Designing a nanobody against a MarR family regulator

A tyrosine on one of the target's helices sits at the middle of this binding site, with charged and nonpolar side chains nearby. The target is a MarR family transcriptional regulator from Desulfovibrionales, possibly just one domain of it, and the binder is a nanobody. All structures and binding outcomes here are computed estimates, and none has been measured.

Target sequence: MLKPQDIVILLKLSLEPDRPWSYNQLAYELRMSASEVHKGIGRAEHAGLFNRQQKRPHRMALDEFLLHGVKYAFAPDLGPVTRGIPTAFSAPVVHCELSAREGEMDVYVWPFSEGNVRGIGLSPLYKSVPEAAVGDAGLYAALALLDAIRIGRVREKRLAERLLSEMLDRATT

Starting nanobody: EVQLVESGGGLVQTGDSLRLSCAASGSDSRIRDAAWFRQAPGKQRELVARVDSDDDTEYADFAKVRFTISRDTAKQTVYLQMSSLRPEDTAVYYCAVDIRLRVYWGQGTQVTVSS

In silico complex, binder last:
Amino acid sequence: MLKPQDIVILLKLSLEPDRPWSYNQLAYELRMSASEVHKGIGRAEHAGLFNRQQKRPHRMALDEFLLHGVKYAFAPDLGPVTRGIPTAFSAPVVHCELSAREGEMDVYVWPFSEGNVRGIGLSPLYKSVPEAAVGDAGLYAALALLDAIRIGRVREKRLAERLLSEMLDRATT
Amino acid sequence: EVQLVESGGGLVQTGDSLRLSCAASGSDSRIRDAAWFRQAPGKQRELVARVDSDDDTEYADFAKVRFTISRDTAKQTVYLQMSSLRPEDTAVYYCAVDIRLRVYWGQGTQVTVSS
Repeated sequence: MLKPQDIVILLKLSLEPDRPWSYNQLAYELRMSASEVHKGIGRAEHAGLFNRQQKRPHRMALDEFLLHGVKYAFAPDLGPVTRGIPTAFSAPVVHCELSAREGEMDVYVWPFSEGNVRGIGLSPLYKSVPEAAVGDAGLYAALALLDAIRIGRVREKRLAERLLSEMLDRATT
Repeated sequence: EVQLVESGGGLVQTGDSLRLSCAASGSDSRIRDAAWFRQAPGKQRELVARVDSDDDTEYADFAKVRFTISRDTAKQTVYLQMSSLRPEDTAVYYCAVDIRLRVYWGQGTQVTVSS
């Protein structure tokens, strides 16, 4: 059965689908154990989201799940205002005019003791996400867009869906 | 901007020792965590050894006895001391370092062990 951290692994792989990788390399980059990465890829394969022969996610199946399923399977877990790393449309790596025009968007953060932005706490998909995201701008942008989809505000969700799909499409070309 | 310079590879004979170095330079190049990986032709890149910010180490089974990872925080350099080298140690060796939460990979250095 899929776990939230499996989506982190699948996004990482989808952003560089032609880059060779190993379980140990992914584990180092995602700040996960090699065992957790191995189990996560196994769960993803069982769920029909990972192609073991090609060593890459099933792009169309993953897109369908990200846009239509993840919001329900892994609903956002919101907490009190806290210090952390900004996510959703608060993330600096996500460039859009939505926040400038709408003016009063809520600020969401992954709680993180070394963060310096205050916002509504949103539990990350996995405990390592704040650190892995800060060090990888592409992964950060994808995770932030996914959080906007999970939060589900109508205008933000529609924009995040388009931006995430475009980002993943660029990675395959 | 961080730059990594790997050195110490080359052609050696079975039983020889080599020390690989990976030096980080540039402003704010303090290494938090470091690792050596290797990749032989046709195989996946595999962990050799890792050292974290507390100097705790982790080794692959093949490396536990013969290899030692260390670092010099003053020079911001990571070392891999390889002893009793065997032909199966032939691979490209890559250093990876975590500096301010970003992972940097070296270009790789070739180690070739002849019989």

Numbering runs sequentially along each chain, not by an antibody scheme. The central tyrosine is the target's Tyr28, and the nanobody surrounds it with framework residues and its three variable loops, CDR1 to CDR3. Every mutation is in the nanobody, and each trial builds on the baseline, the best design so far.

Trial 1 is Ala34Thr, in CDR1, where the alanine only grazes the target's Tyr28. The variant's predicted affinity decreases. No reliable bound arrangement emerges, perhaps because a branched side chain fits poorly between the nanobody's Asp33 and Ala35, which both lie against that ring.

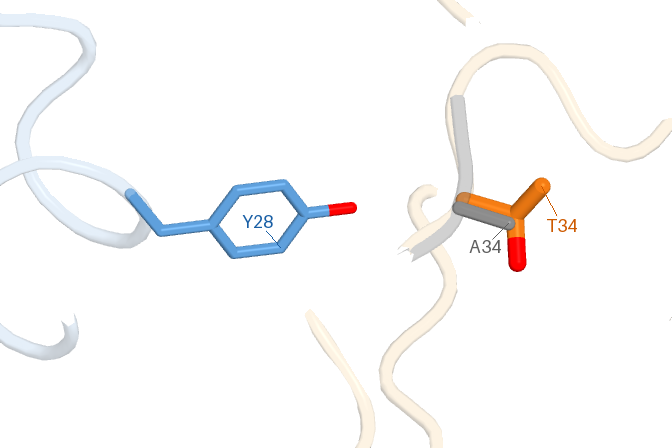
Ala34Thr beside the target's Tyr28, with the old side chain in gray, the new one in orange and the target in blue. These views use one predicted model apiece and draw its polar contacts as dashes; a bond that most other predictions lack is treated as absent in the text.

Trial 2 is Ala96Leu + Asp98His, in CDR3. The alanine rests against the target's Tyr28, and the aspartate forms a salt bridge with its Arg31. Computationally, this binder compares very unfavorably with the baseline. Its placement is uncertain: leucine may crowd the ring, and histidine gives up the negative charge that pairs with arginine.

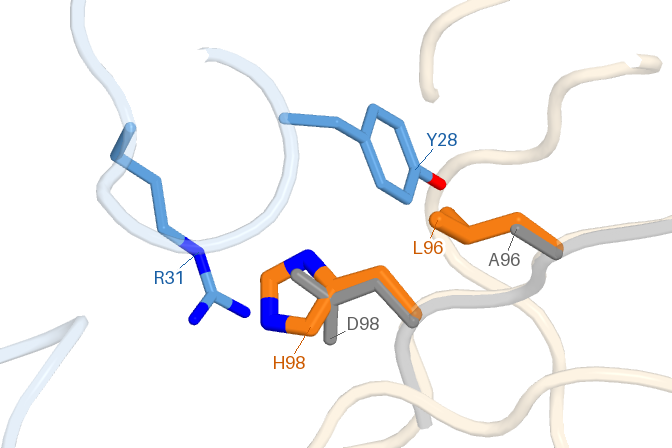
Ala96Leu + Asp98His with the target's Tyr28 and Arg31.

Trial 3 is Ala34Pro + Leu101Phe + Arg102Phe. Besides position 34, this changes CDR3's Leu101, which lies against the target's Glu131 and Val134 and makes a backbone hydrogen bond to its Arg31, and Arg102, which touches the target's Gly135. Per the model, the combination probably impairs recognition severely. There is no dependable complex to inspect. Proline could distort CDR1, but the three effects cannot be separated.

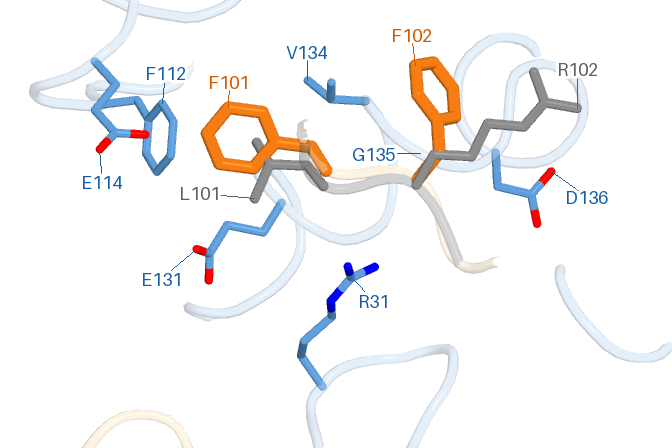
Leu101Phe and Arg102Phe near the target's Arg31, Glu131, Val134 and Gly135.

Trial 4 is Ala34Gly + Ser53Asp + Asp56Thr. Ala34 skims the target's Tyr28, while the other two, in CDR2, have no consistent contact. The variant is predicted to bind more strongly and becomes the baseline. The new residues touch no more than the old, and framework Trp105 stops packing against the target's Glu29, so contacts do not explain the gain. Glycine might let CDR1 settle more easily.

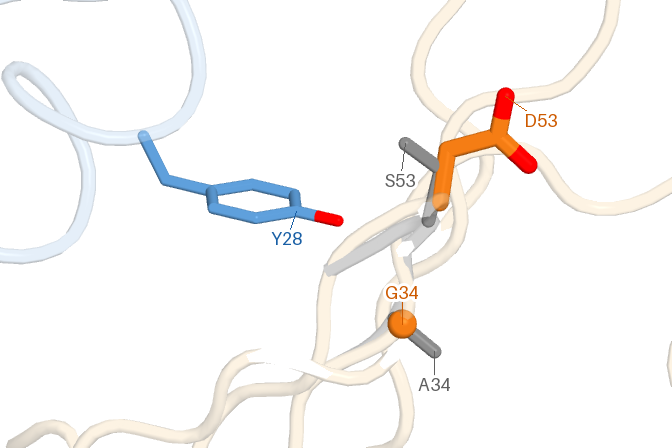
Ala34Gly and Ser53Asp with the target's Tyr28.

Trial 5 is Asp33Ile + Val97Ala + Leu101Asn. Asp33 hydrogen-bonds to the target's Tyr28 through both side chain and backbone, CDR3's Val97 brushes that tyrosine, and Leu101 covers the target's Glu131 and Val134. Predicted affinity falls sharply, and the model cannot place the binder with confidence. Isoleucine has no side-chain hydrogen bond to offer, and asparagine is a polar substitute for a greasy contact, so either could be costly.

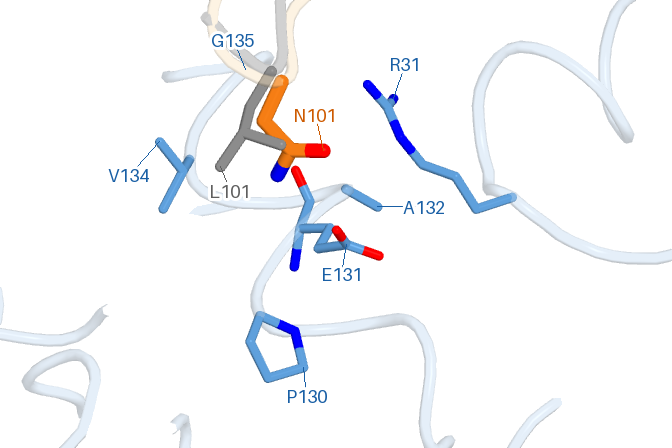
Leu101Asn near the target's Arg31, Glu131 and Val134.

Trial 6 is Arg50Lys + Leu101Lys + Arg102Ile. In this baseline, CDR2's Arg50 only just reaches the target's Tyr28, Arg102 grazes its Arg31 and Gly135, and Leu101 keeps its contacts. Computationally, the binder fares far worse than the baseline and has no trustworthy pose. One possible cause is the positive charge of Lys101, brought close to the target's Arg31 and nonpolar Val134.

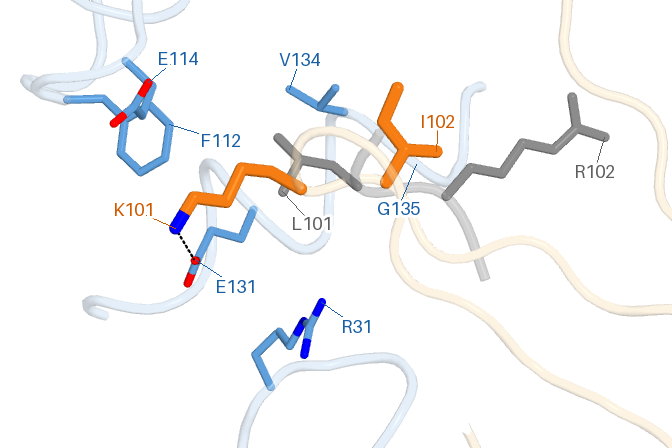
Leu101Lys and Arg102Ile near the target's Arg31, Glu131, Val134 and Gly135.

Trial 7 is Gly34Leu + Val97Ile, enlarging two residues at the fringe of the target's Tyr28. Per the model, the pair probably impairs recognition. Neither new residue makes more than glancing contact with the ring. Leu101 picks up the target's Phe112, but Asp33 loses its backbone hydrogen bond to Tyr28, suggesting that the added bulk nudges CDR1 out of place.

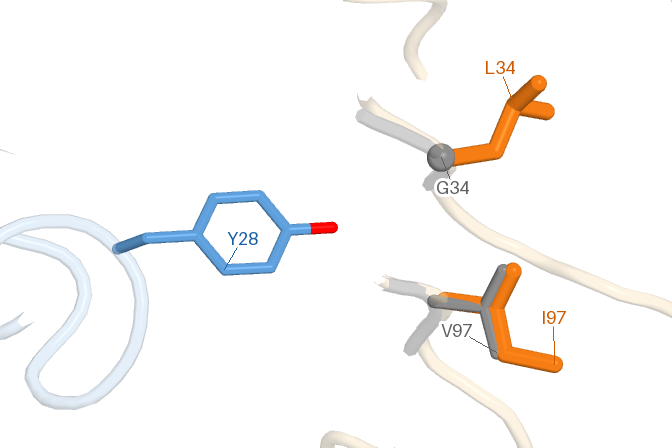
Gly34Leu + Val97Ile beside the target's Tyr28.

Trial 8 is Arg32Lys + Asp53Ser + Asp98Val. CDR1's Arg32 forms a salt bridge with the target's Glu131, Asp98 forms one with its Arg31, and Asp53 has no regular partner. It seems from the prediction that this variant binds less strongly than the baseline. Lys32 holds no lasting contact, Ser53 stays clear, Val98 leans on the target's Tyr28 and Arg31, and Trp105 regains its packing against Glu29. The added packing apparently cannot replace the lost charge pairs.

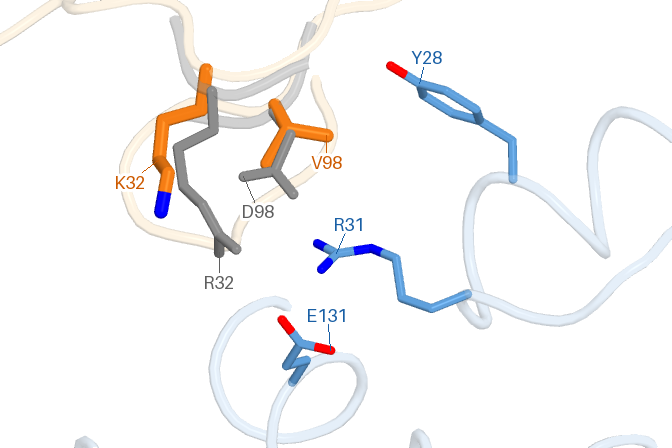
Arg32Lys and Asp98Val with the target's Tyr28, Arg31 and Glu131.

Trial 9 is Ala96Ser + Val103Lys. Both CDR3 residues sit against the target's Tyr28, and the valine also meets its Glu29. The variant's computed affinity drops steeply, with no convincing complex. Both replacements are more polar, and burying a hydroxyl or a charge against the ring probably costs more in lost hydration than it returns.

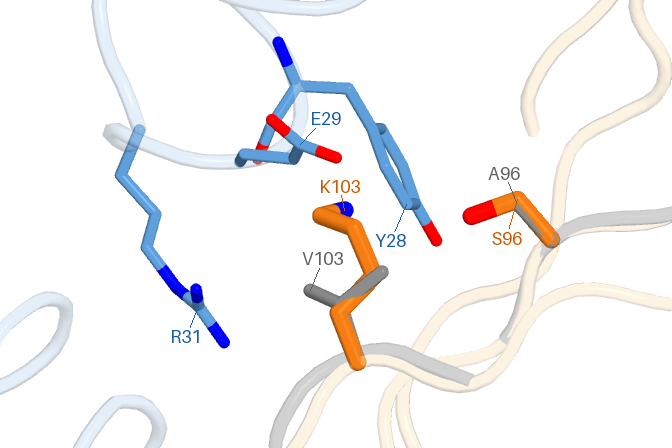
Ala96Ser + Val103Lys near the target's Tyr28, Glu29 and Arg31.

Trial 10 is Val103Ile alone, changing the same valine beside the target's Tyr28 and Glu29. Computationally, this binder compares favorably with the baseline and replaces it. Isoleucine keeps the contact with Tyr28 and reaches the target's Arg31. Its extra carbon likely fills spare room while preserving valine's branched, nonpolar character.

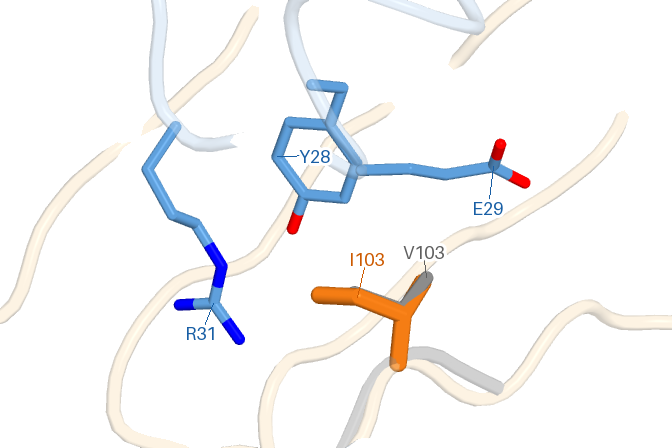
Val103Ile with the target's Tyr28, Glu29 and Arg31.

Trial 11 is Arg32Asn + Ala35Trp, in CDR1. The arginine pairs with the target's Glu131, and the alanine lies against its Tyr28. Per the model, recognition is probably badly impaired, and the binder's position is unresolved. Asparagine is short and uncharged, while tryptophan may be much too large for the space beside the ring.

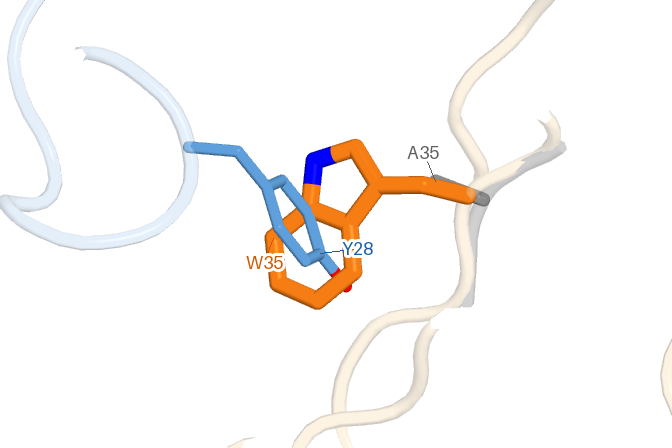
Ala35Trp beside the target's Tyr28.

Trial 12 is Thr56Ala + Asp98Val + Arg102Lys. Thr56 has no stable contact, Asp98 pairs with the target's Arg31, and Arg102 rests on its Gly135. The variant is expected to bind much less strongly than the baseline and yields no reliable pose. Losing the salt bridge probably contributes, but Val98 still allowed a defined complex in trial 8, so the accompanying changes may matter too.

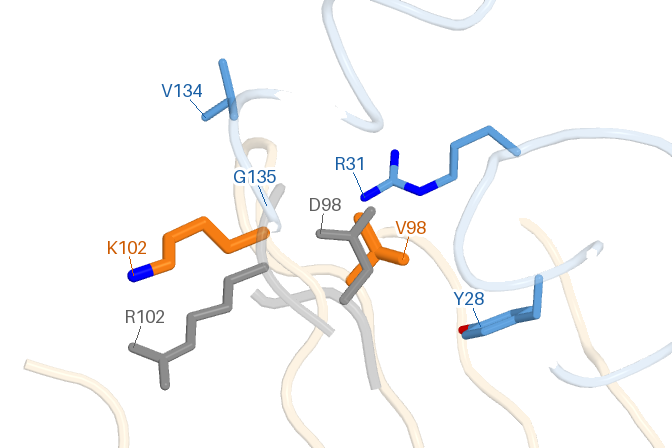
Asp98Val and Arg102Lys near the target's Tyr28, Arg31, Val134 and Gly135.

Trial 13 is Arg32Leu alone, replacing the partner of the target's Glu131. Predicted affinity decreases greatly, and no dependable complex forms in the model. This single change shows that the position matters. Leucine cannot pair with a carboxylate, and since even lysine lost the contact in trial 8, arginine's reach and broad hydrogen-bonding tip probably count alongside its charge.

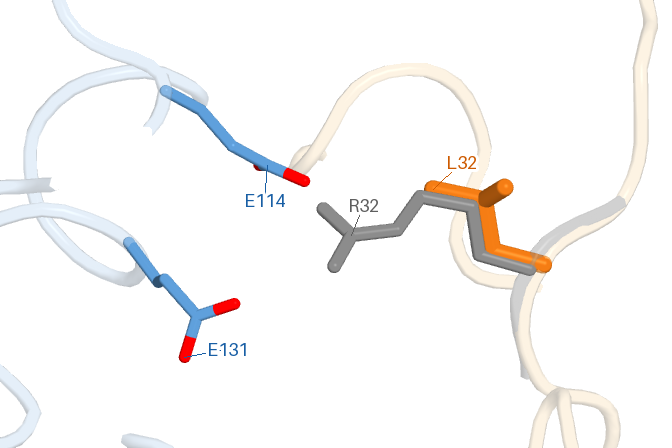
Arg32Leu near the target's Glu114 and Glu131.

Trial 14 is Ala35Phe + Ala96Phe + Arg102Gln. Both alanines touch the target's Tyr28, and the arginine touches its Gly135. Computationally, the binder falls far behind the baseline and cannot be positioned reliably. Aromatic rings can stack well with tyrosine, but where methyl groups already reach it, they more likely collide.

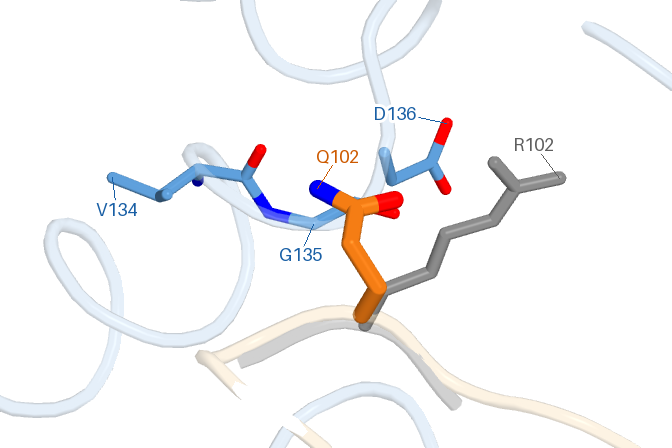
Arg102Gln near the target's Val134, Gly135 and Asp136.

Trial 15 is Asp54Arg + Leu101Phe. CDR2's Asp54 makes no persistent contact, while Leu101 lies on the target's Glu131 and Val134 and bonds to its Arg31 through the backbone. Per the model, the pair probably enhances recognition, and it becomes the baseline. Phe101 keeps those contacts and adds the target's Phe112. Arg54 stays off the target, and the nanobody's Arg32 now sits near the like-charged Arg31. Wider nonpolar packing is the likeliest explanation, though the charge reversal at 54 could contribute. The loss in trial 3 therefore probably arose from the mutations accompanying Phe101.

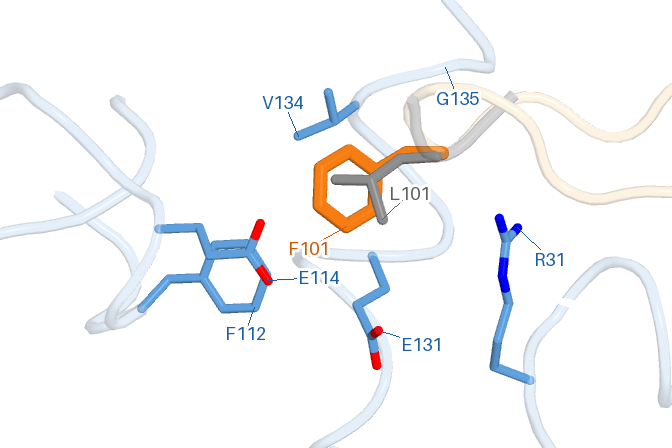
Leu101Phe with the target's Arg31, Phe112, Glu131 and Val134.

Trial 16 is Arg50Phe + Asp98Gly + Ile103Val. Arg50 grazes the target's Tyr28, Asp98 pairs with its Arg31, and Ile103 contacts Tyr28, Glu29 and Arg31. The model suggests that this variant binds far less strongly than the baseline, and leaves its placement in doubt. Removing the salt bridge and undoing trial 10 plausibly loosen the hold around Arg31, while the effect of Phe50 is unknown.

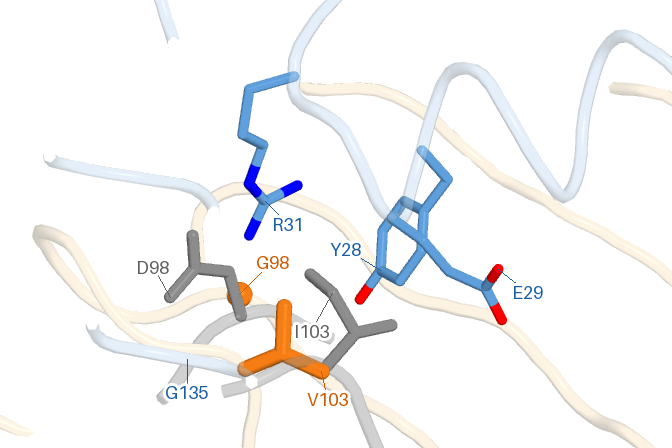
Asp98Gly and Ile103Val near the target's Tyr28, Glu29 and Arg31.

The best design overall comes from trial 15 and carries Ala34Gly + Ser53Asp + Asp54Arg + Asp56Thr + Leu101Phe + Val103Ile. It is predicted to bind far better than the start, with a confidently modelled interface.

Final nanobody: EVQLVESGGGLVQTGDSLRLSCAASGSDSRIRDGAWFRQAPGKQRELVARVDDRDTTEYADFAKVRFTISRDTAKQTVYLQMSSLRPEDTAVYYCAVDIRFRIYWGQGTQVTVSS

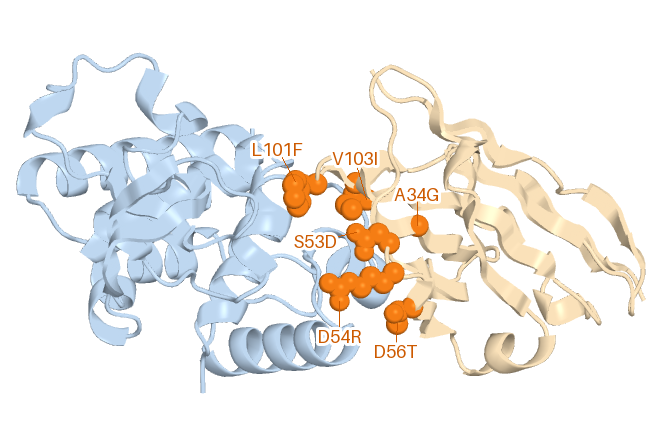
The final complex, with the target in pale blue, the nanobody in pale orange and side chains that differ from the start as orange spheres.

The predictions favor a close-fitting pocket around the target's Tyr28, built from the nanobody's hydrogen-bonding Asp33, small Ala35 and Ala96, framework Phe37 and nonpolar Ile103, with glycine at 34. They also favor complementary charges: Arg32 for the target's Glu131 and, in the final model, Glu114, and Asp98 for its Arg31. Position 101 appears to suit a large nonpolar side chain, with phenylalanine spanning the target's Phe112, Glu131 and Val134. Arg102, on the target's Gly135, seems worth keeping, though it is never changed alone. Framework Gln44, Arg45, Leu47 and Trp105 hold the target's Ser22, Asn24, Gln25 and Glu29, and no trial tests them.

The changes to avoid are added bulk at 34, 35 or 96, polar or charged side chains at 101 or 103, and loss of either charged anchor. The evidence is firmest at 32, 34 and 103, where single mutations isolate an effect; the rest is inferred from combinations.